Designing a minibinder for ribosomal protein uL23c

The target is large ribosomal subunit protein uL23c from Ostreococcus tauri: MIDFIQRVVVTQKSTMLLESERYTFDVDVNLSKTDIKTLIQDLYGVQVVAVNTHRLPRRKTRFGGVKTRTKRAIIRLKNGDTLPIFD

The starting binder, our first parent, is: SPEAAAAIALALARDLGYPARIRQLRFPIRRLARRIRRKKRPSRSDIRTLELLREALAEVEEEANQ

Every structure and outcome here is computed, and none is measured.

What happens to the binder with R14->M + P28->W + R31->Y? R14 forms a salt bridge with target D26, P28 rests on target L43 and Y44, and R31 hydrogen-bonds to the target backbone at D42 and L43. The design ranks far worse, with no reliable placement on the target. Losing both arginines' polar contacts may be responsible.

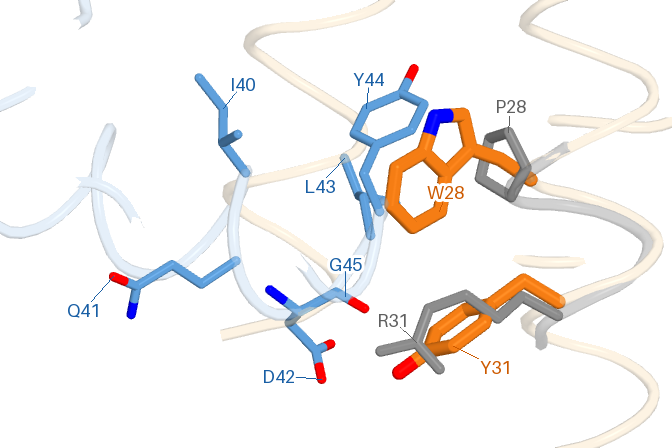
R31->Y and P28->W overlaid on the parent's pose near target D42, L43 and Y44, with old side chains gray, new ones orange and target residues blue. Only one of the repeated predictions is pictured each time, with dashes for its possible hydrogen bonds; the text follows the consensus of the predictions, so the two can differ.

How does I8->K + A9->I + R31->K fare? I8 lies against target L31, L39 and I40, A9 grazes target Y44, and R31 holds the target backbone. The predicted loss is large, and the pose is uncertain. Lysine probably suits that greasy patch poorly, and it cannot reproduce arginine's spread of hydrogen bonds.

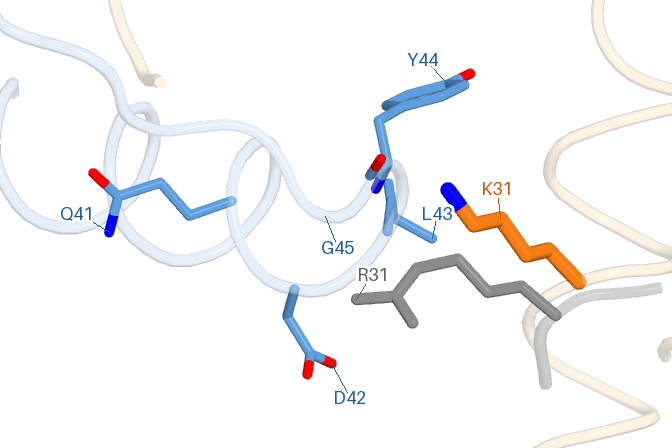
R31->K overlaid on the parent's pose near target D42, L43 and Y44.

What about A4->I + Y18->P + S45->R? Only A4 has a steady contact, with target L31. The combination is computed to be very unfavorable and yields no dependable complex. The contacts do not explain why.

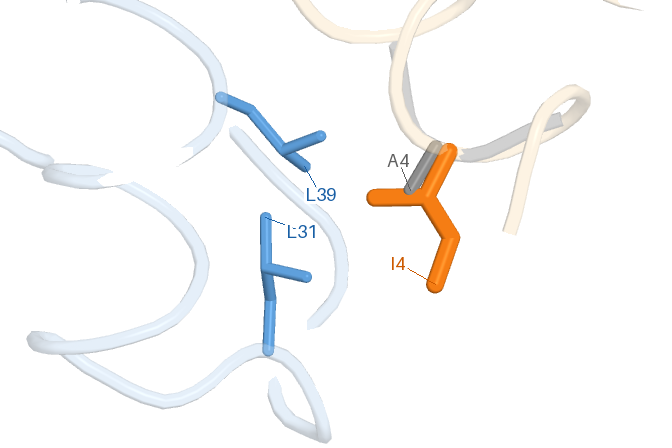
A4->I beside target L31 and L39.

Where does L12->V + R14->Y + R23->I take us? L12 nestles against target F25, Y44 and L83, R14 pairs with target D26, and R23 hydrogen-bonds to the backbone of target I85. The modelled interaction gets much weaker, without a clear pose. Valine may be too short for this hydrophobic site, and both arginine contacts are given up.

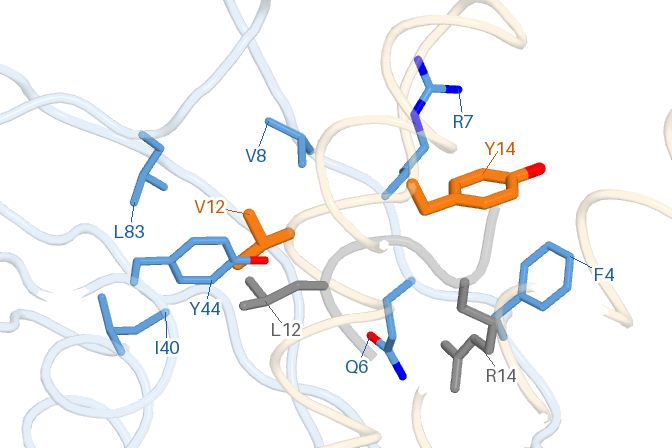
L12->V and R14->Y with target I40, Y44 and L83.

What follows from A5->V + R14->Y + P28->N? A5 and P28 both meet target L43, while R14 reaches target D26. This design ranks far worse and finds no convincing position. Valine could crowd a close contact, and asparagine is likely too polar for proline's place.

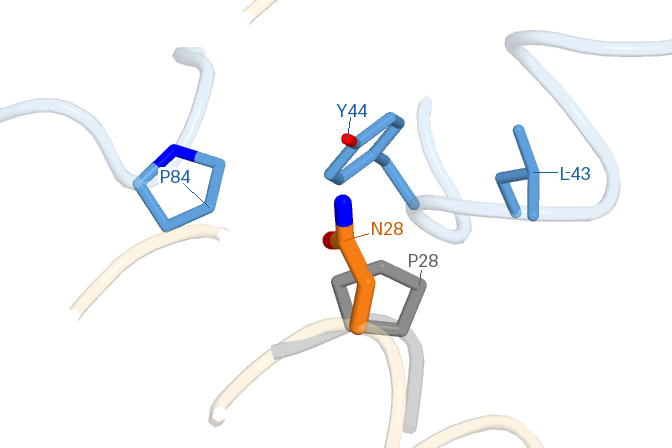
P28->N overlaid on the parent's pose near target L43, Y44 and P84.

And L16->F + R23->A + T49->A? L16 and T49 only brush target I85 and L43, respectively, while R23 bonds to the backbone of target I85. The result is a large predicted loss with an unresolved pose. Alanine's side chain cannot donate that hydrogen bond, which is one plausible cause.

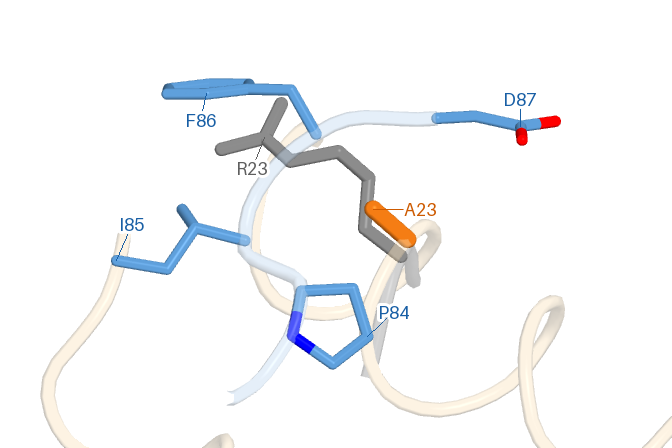
R23->A beside target P84, I85, F86 and D87.

What does A5->V + A20->P + R23->M do? A5 sits on target L43, A20 skims target I85, and R23 engages that residue's backbone. The set is predicted to diminish binding sharply, leaving the placement in doubt. Methionine offers length without a hydrogen-bond donor, and proline may disturb the second helix.

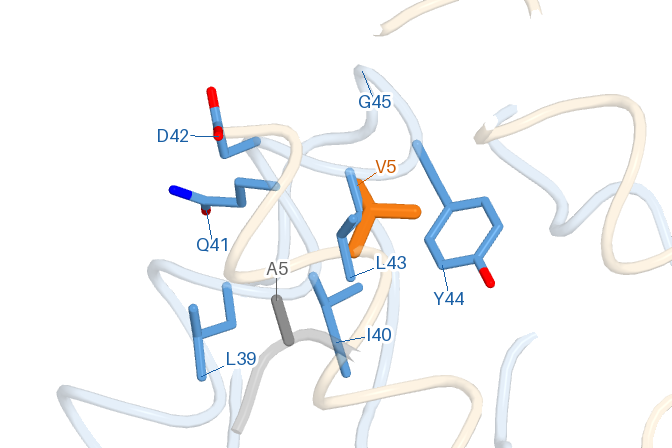
A5->V overlaid on the parent's pose near target L39 and L43.

How would you rank A9->F + L12->N + Q24->W? All three old residues touch target Y44: A9 lightly, L12 through packing, and Q24 through packing and hydrogen bonds. It ranks far below the parent, and no trustworthy pose emerges. Two large rings may crowd the tyrosine while asparagine removes its hydrophobic partner.

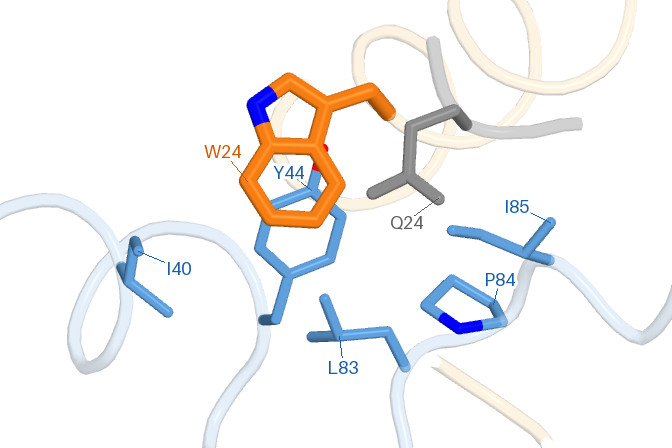
Q24->W overlaid on the parent's pose near target Y44, L83, P84 and I85.

Next, what of A11->L + R14->E + L16->E? A11 leans on target F25, R14 pairs with target D26, and L16 lies at the edge of target I85. These mutations are computed to be strongly unfavorable, with no settled arrangement. Glutamate at 14 would plausibly repel the aspartate that arginine attracts.

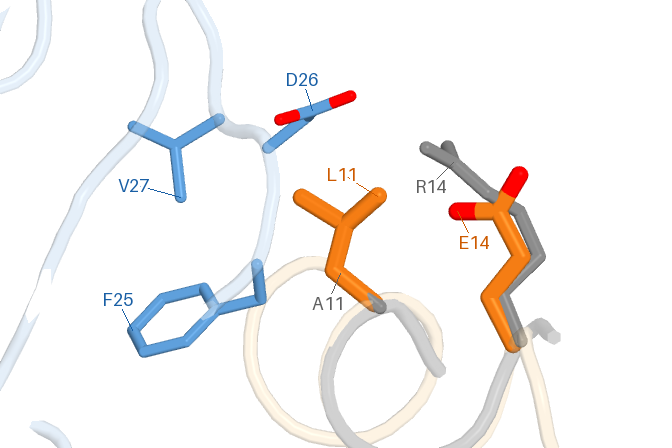
A11->L and R14->E overlaid on the parent's pose near target F25, D26 and V27.

What comes of A5->R + R31->Y + R35->H? A5 contacts target L43, R31 bonds to the backbone there, and R35 forms a salt bridge with target D42. The modelled interaction weakens greatly and the pose becomes unreliable. Histidine is shorter and mostly neutral, so both polar links to this end of the target's helix may be gone.

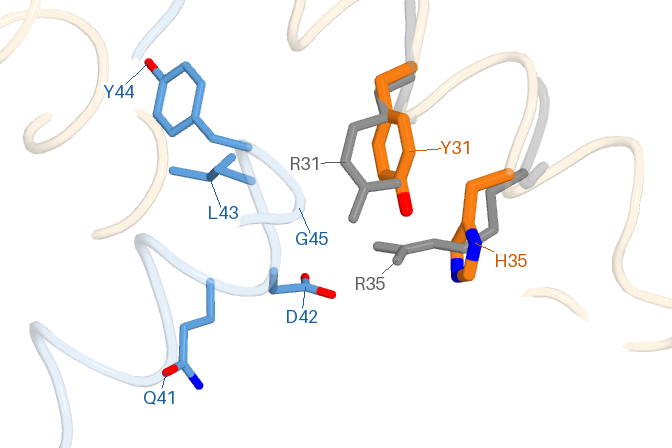
R31->Y and R35->H overlaid on the parent's pose near target D42, L43 and Y44.

What do you expect from I8->L + Q24->M + L32->I? I8 touches target L31, L39 and I40, Q24 hydrogen-bonds to target Y44 and rests on target I85, and L32 has no lasting contact. The design ranks better and becomes the parent.

L8 trades target L31 for F25, and I32 grazes target L43. M24 gives up one hydrogen bond to target Y44, keeps the backbone one, and adds packing on target L83 and P84. Binder L12 lets go of target L83, while binder L16 settles on target I85. Fuller hydrophobic coverage probably helps, though no single mutation can take the credit.

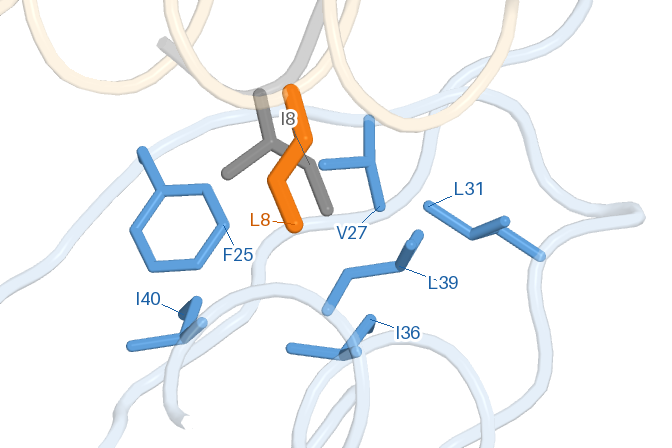
I8->L among target F25, L31, L39 and I40.

From this parent, what does L8->N + M24->Q + I32->H bring? L8 covers target F25, L39 and I40, M24 spans target Y44 and L83 to I85, and I32 skims target L43. It brings a large predicted loss and no credible pose. Glutamine at 24 is compatible with the starting complex, so suspicion falls more on the other two, especially polar asparagine in a hydrophobic patch.

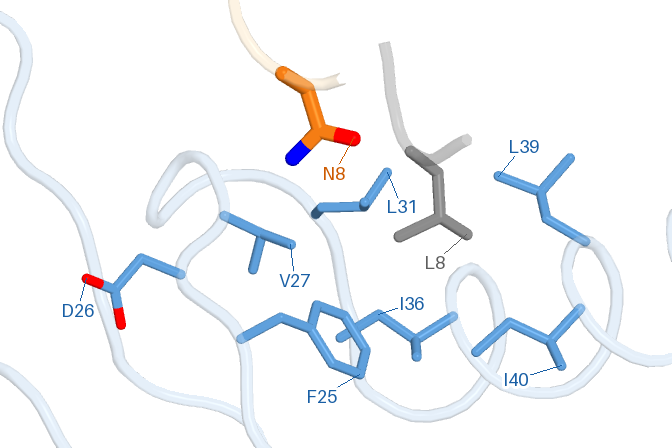
L8->N overlaid on the parent's pose near target F25, L39 and I40.

How about L8->A + A9->E + R31->M? L8 fills that same patch, A9 lightly meets target L43 and Y44, and R31 bonds to the target backbone. The design ranks much worse, with its position undetermined. Alanine likely leaves a gap, and methionine cannot supply arginine's hydrogen bonds.

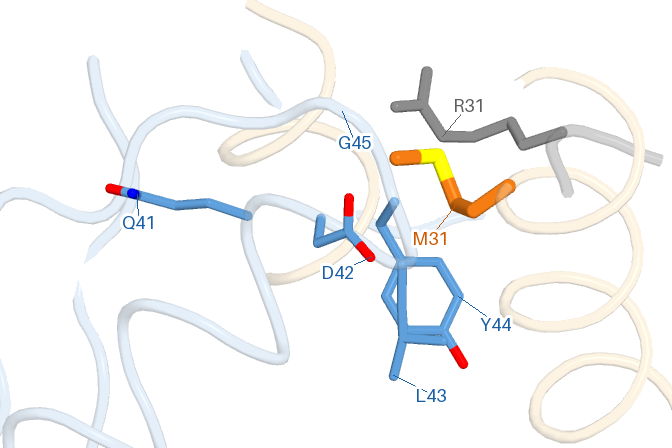
R31->M overlaid on the parent's pose near target D42, L43 and Y44.

What is the effect of A4->S + A5->I + A11->R? A4 brushes target L31 and L39, A5 rests on target L43, and A11 skirts target F25 to V27. The trio is predicted to diminish binding greatly. Yet I5 adds target L39, and R11 lies against target V27 and forms a salt bridge with target D28, while S4 still grazes target L39. These contacts leave the loss unexplained: touching more need not mean fitting better.

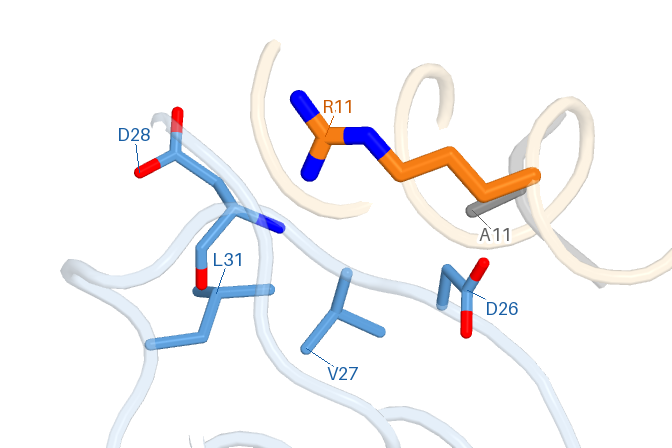
A11->R beside target D26, V27 and D28.

Where would you place L8->A + I32->L + L53->V? L8 packs against target F25, L39 and I40, whereas the other two just reach target L43. It ranks far worse, without a well-defined complex. Since L32 merely restores the starting residue and L53 is peripheral, shrinking L8 is the likeliest cause.

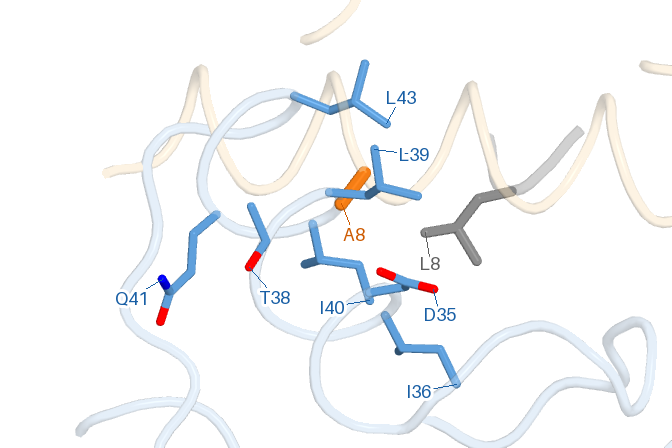
L8->A overlaid on the parent's pose near target I36, L39 and I40.

What happens with A11->E + R23->K + R31->E? A11 sits near target F25 to V27, R23 bonds to the backbone of target I85 and lies along F86 and D87, and R31 bonds to the backbone of target D42 and L43. The modelled interaction gets far weaker.

E11 makes only glancing contact, K23 stays against the target but loses its hydrogen bond, and E31 disengages. Binder L12 slips off target I40, and binder L16 and A20 off target I85. This suggests that the arginines' backbone bonds help seat the surrounding packing.

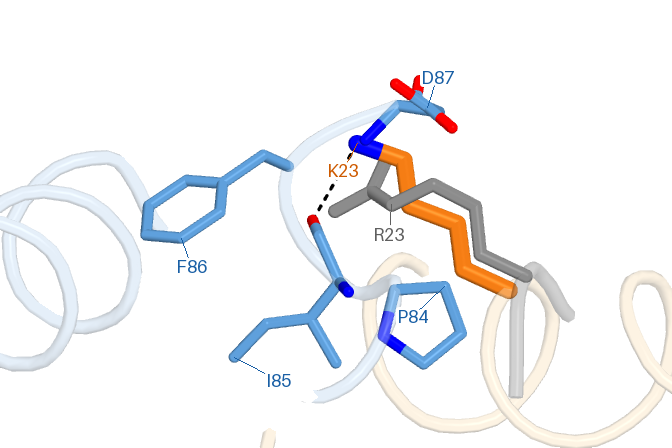
R23->K beside target P84, I85, F86 and D87.

And what of A4->K + A6->V + Y18->P? A4 grazes target L31 and L39, and neither A6 nor Y18 touches the target consistently. This is a predicted gain, and all three mutations are kept.

K4 forms a salt bridge with target D35, and binder L8 gains target L31 and I36, while V6 and P18 make no steady contact. The charge pair is a plausible reason, though it is not tested alone. Y18->P also appears in an earlier losing design, a reminder that a combination's outcome does not judge each member.

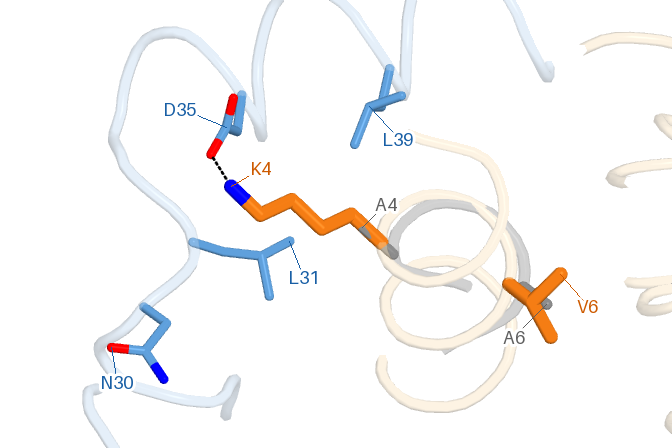
A4->K and A6->V with target L31, D35 and L39.

This design is the best overall and ranks far better than the start, with a confidently predicted interface. It carries A4->K + A6->V + I8->L + Y18->P + Q24->M + L32->I: SPEKAVALALALARDLGPPARIRMLRFPIRRIARRIRRKKRPSRSDIRTLELLREALAEVEEEANQ

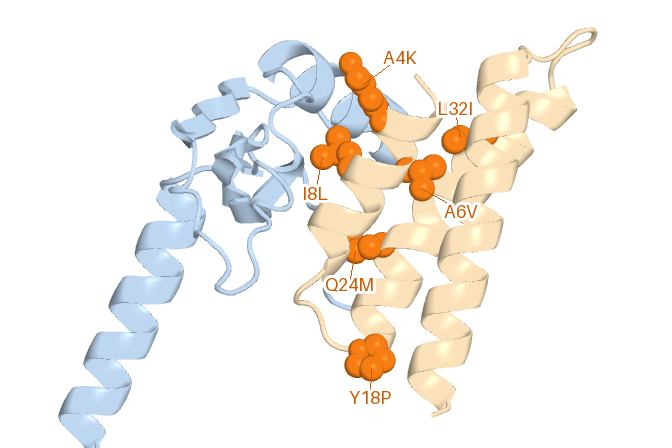
The final complex, with the target pale blue, the binder pale orange and side chains that differ from the start as orange spheres.

So what does this target want? The predictions favor a hydrophobic center: binder L8 against target F25, L31, I36, L39 and I40, and binder L12 against target F25, I40 and Y44. Binder M24, F27 and P28 surround target Y44, a small A5 meets target L43, and binder L16 and A20 cover target I85.

At the rim, they favor positive side chains. Binder R23 bonds to the backbone of target P84 and I85 and pairs with target D87, while binder R31 bonds to the backbone of target D42 and L43. Binder K4 and R35 pair with target D35 and D42, respectively.

They disfavor designs that shrink binder positions 8 or 12 or make them polar, enlarge 5 or 11, or replace R23 or R31, even with lysine. Designs replacing binder R14 also rank worse, although its salt bridge is not among the final contacts. Because every mutation is tested alongside others, these preferences remain inferences.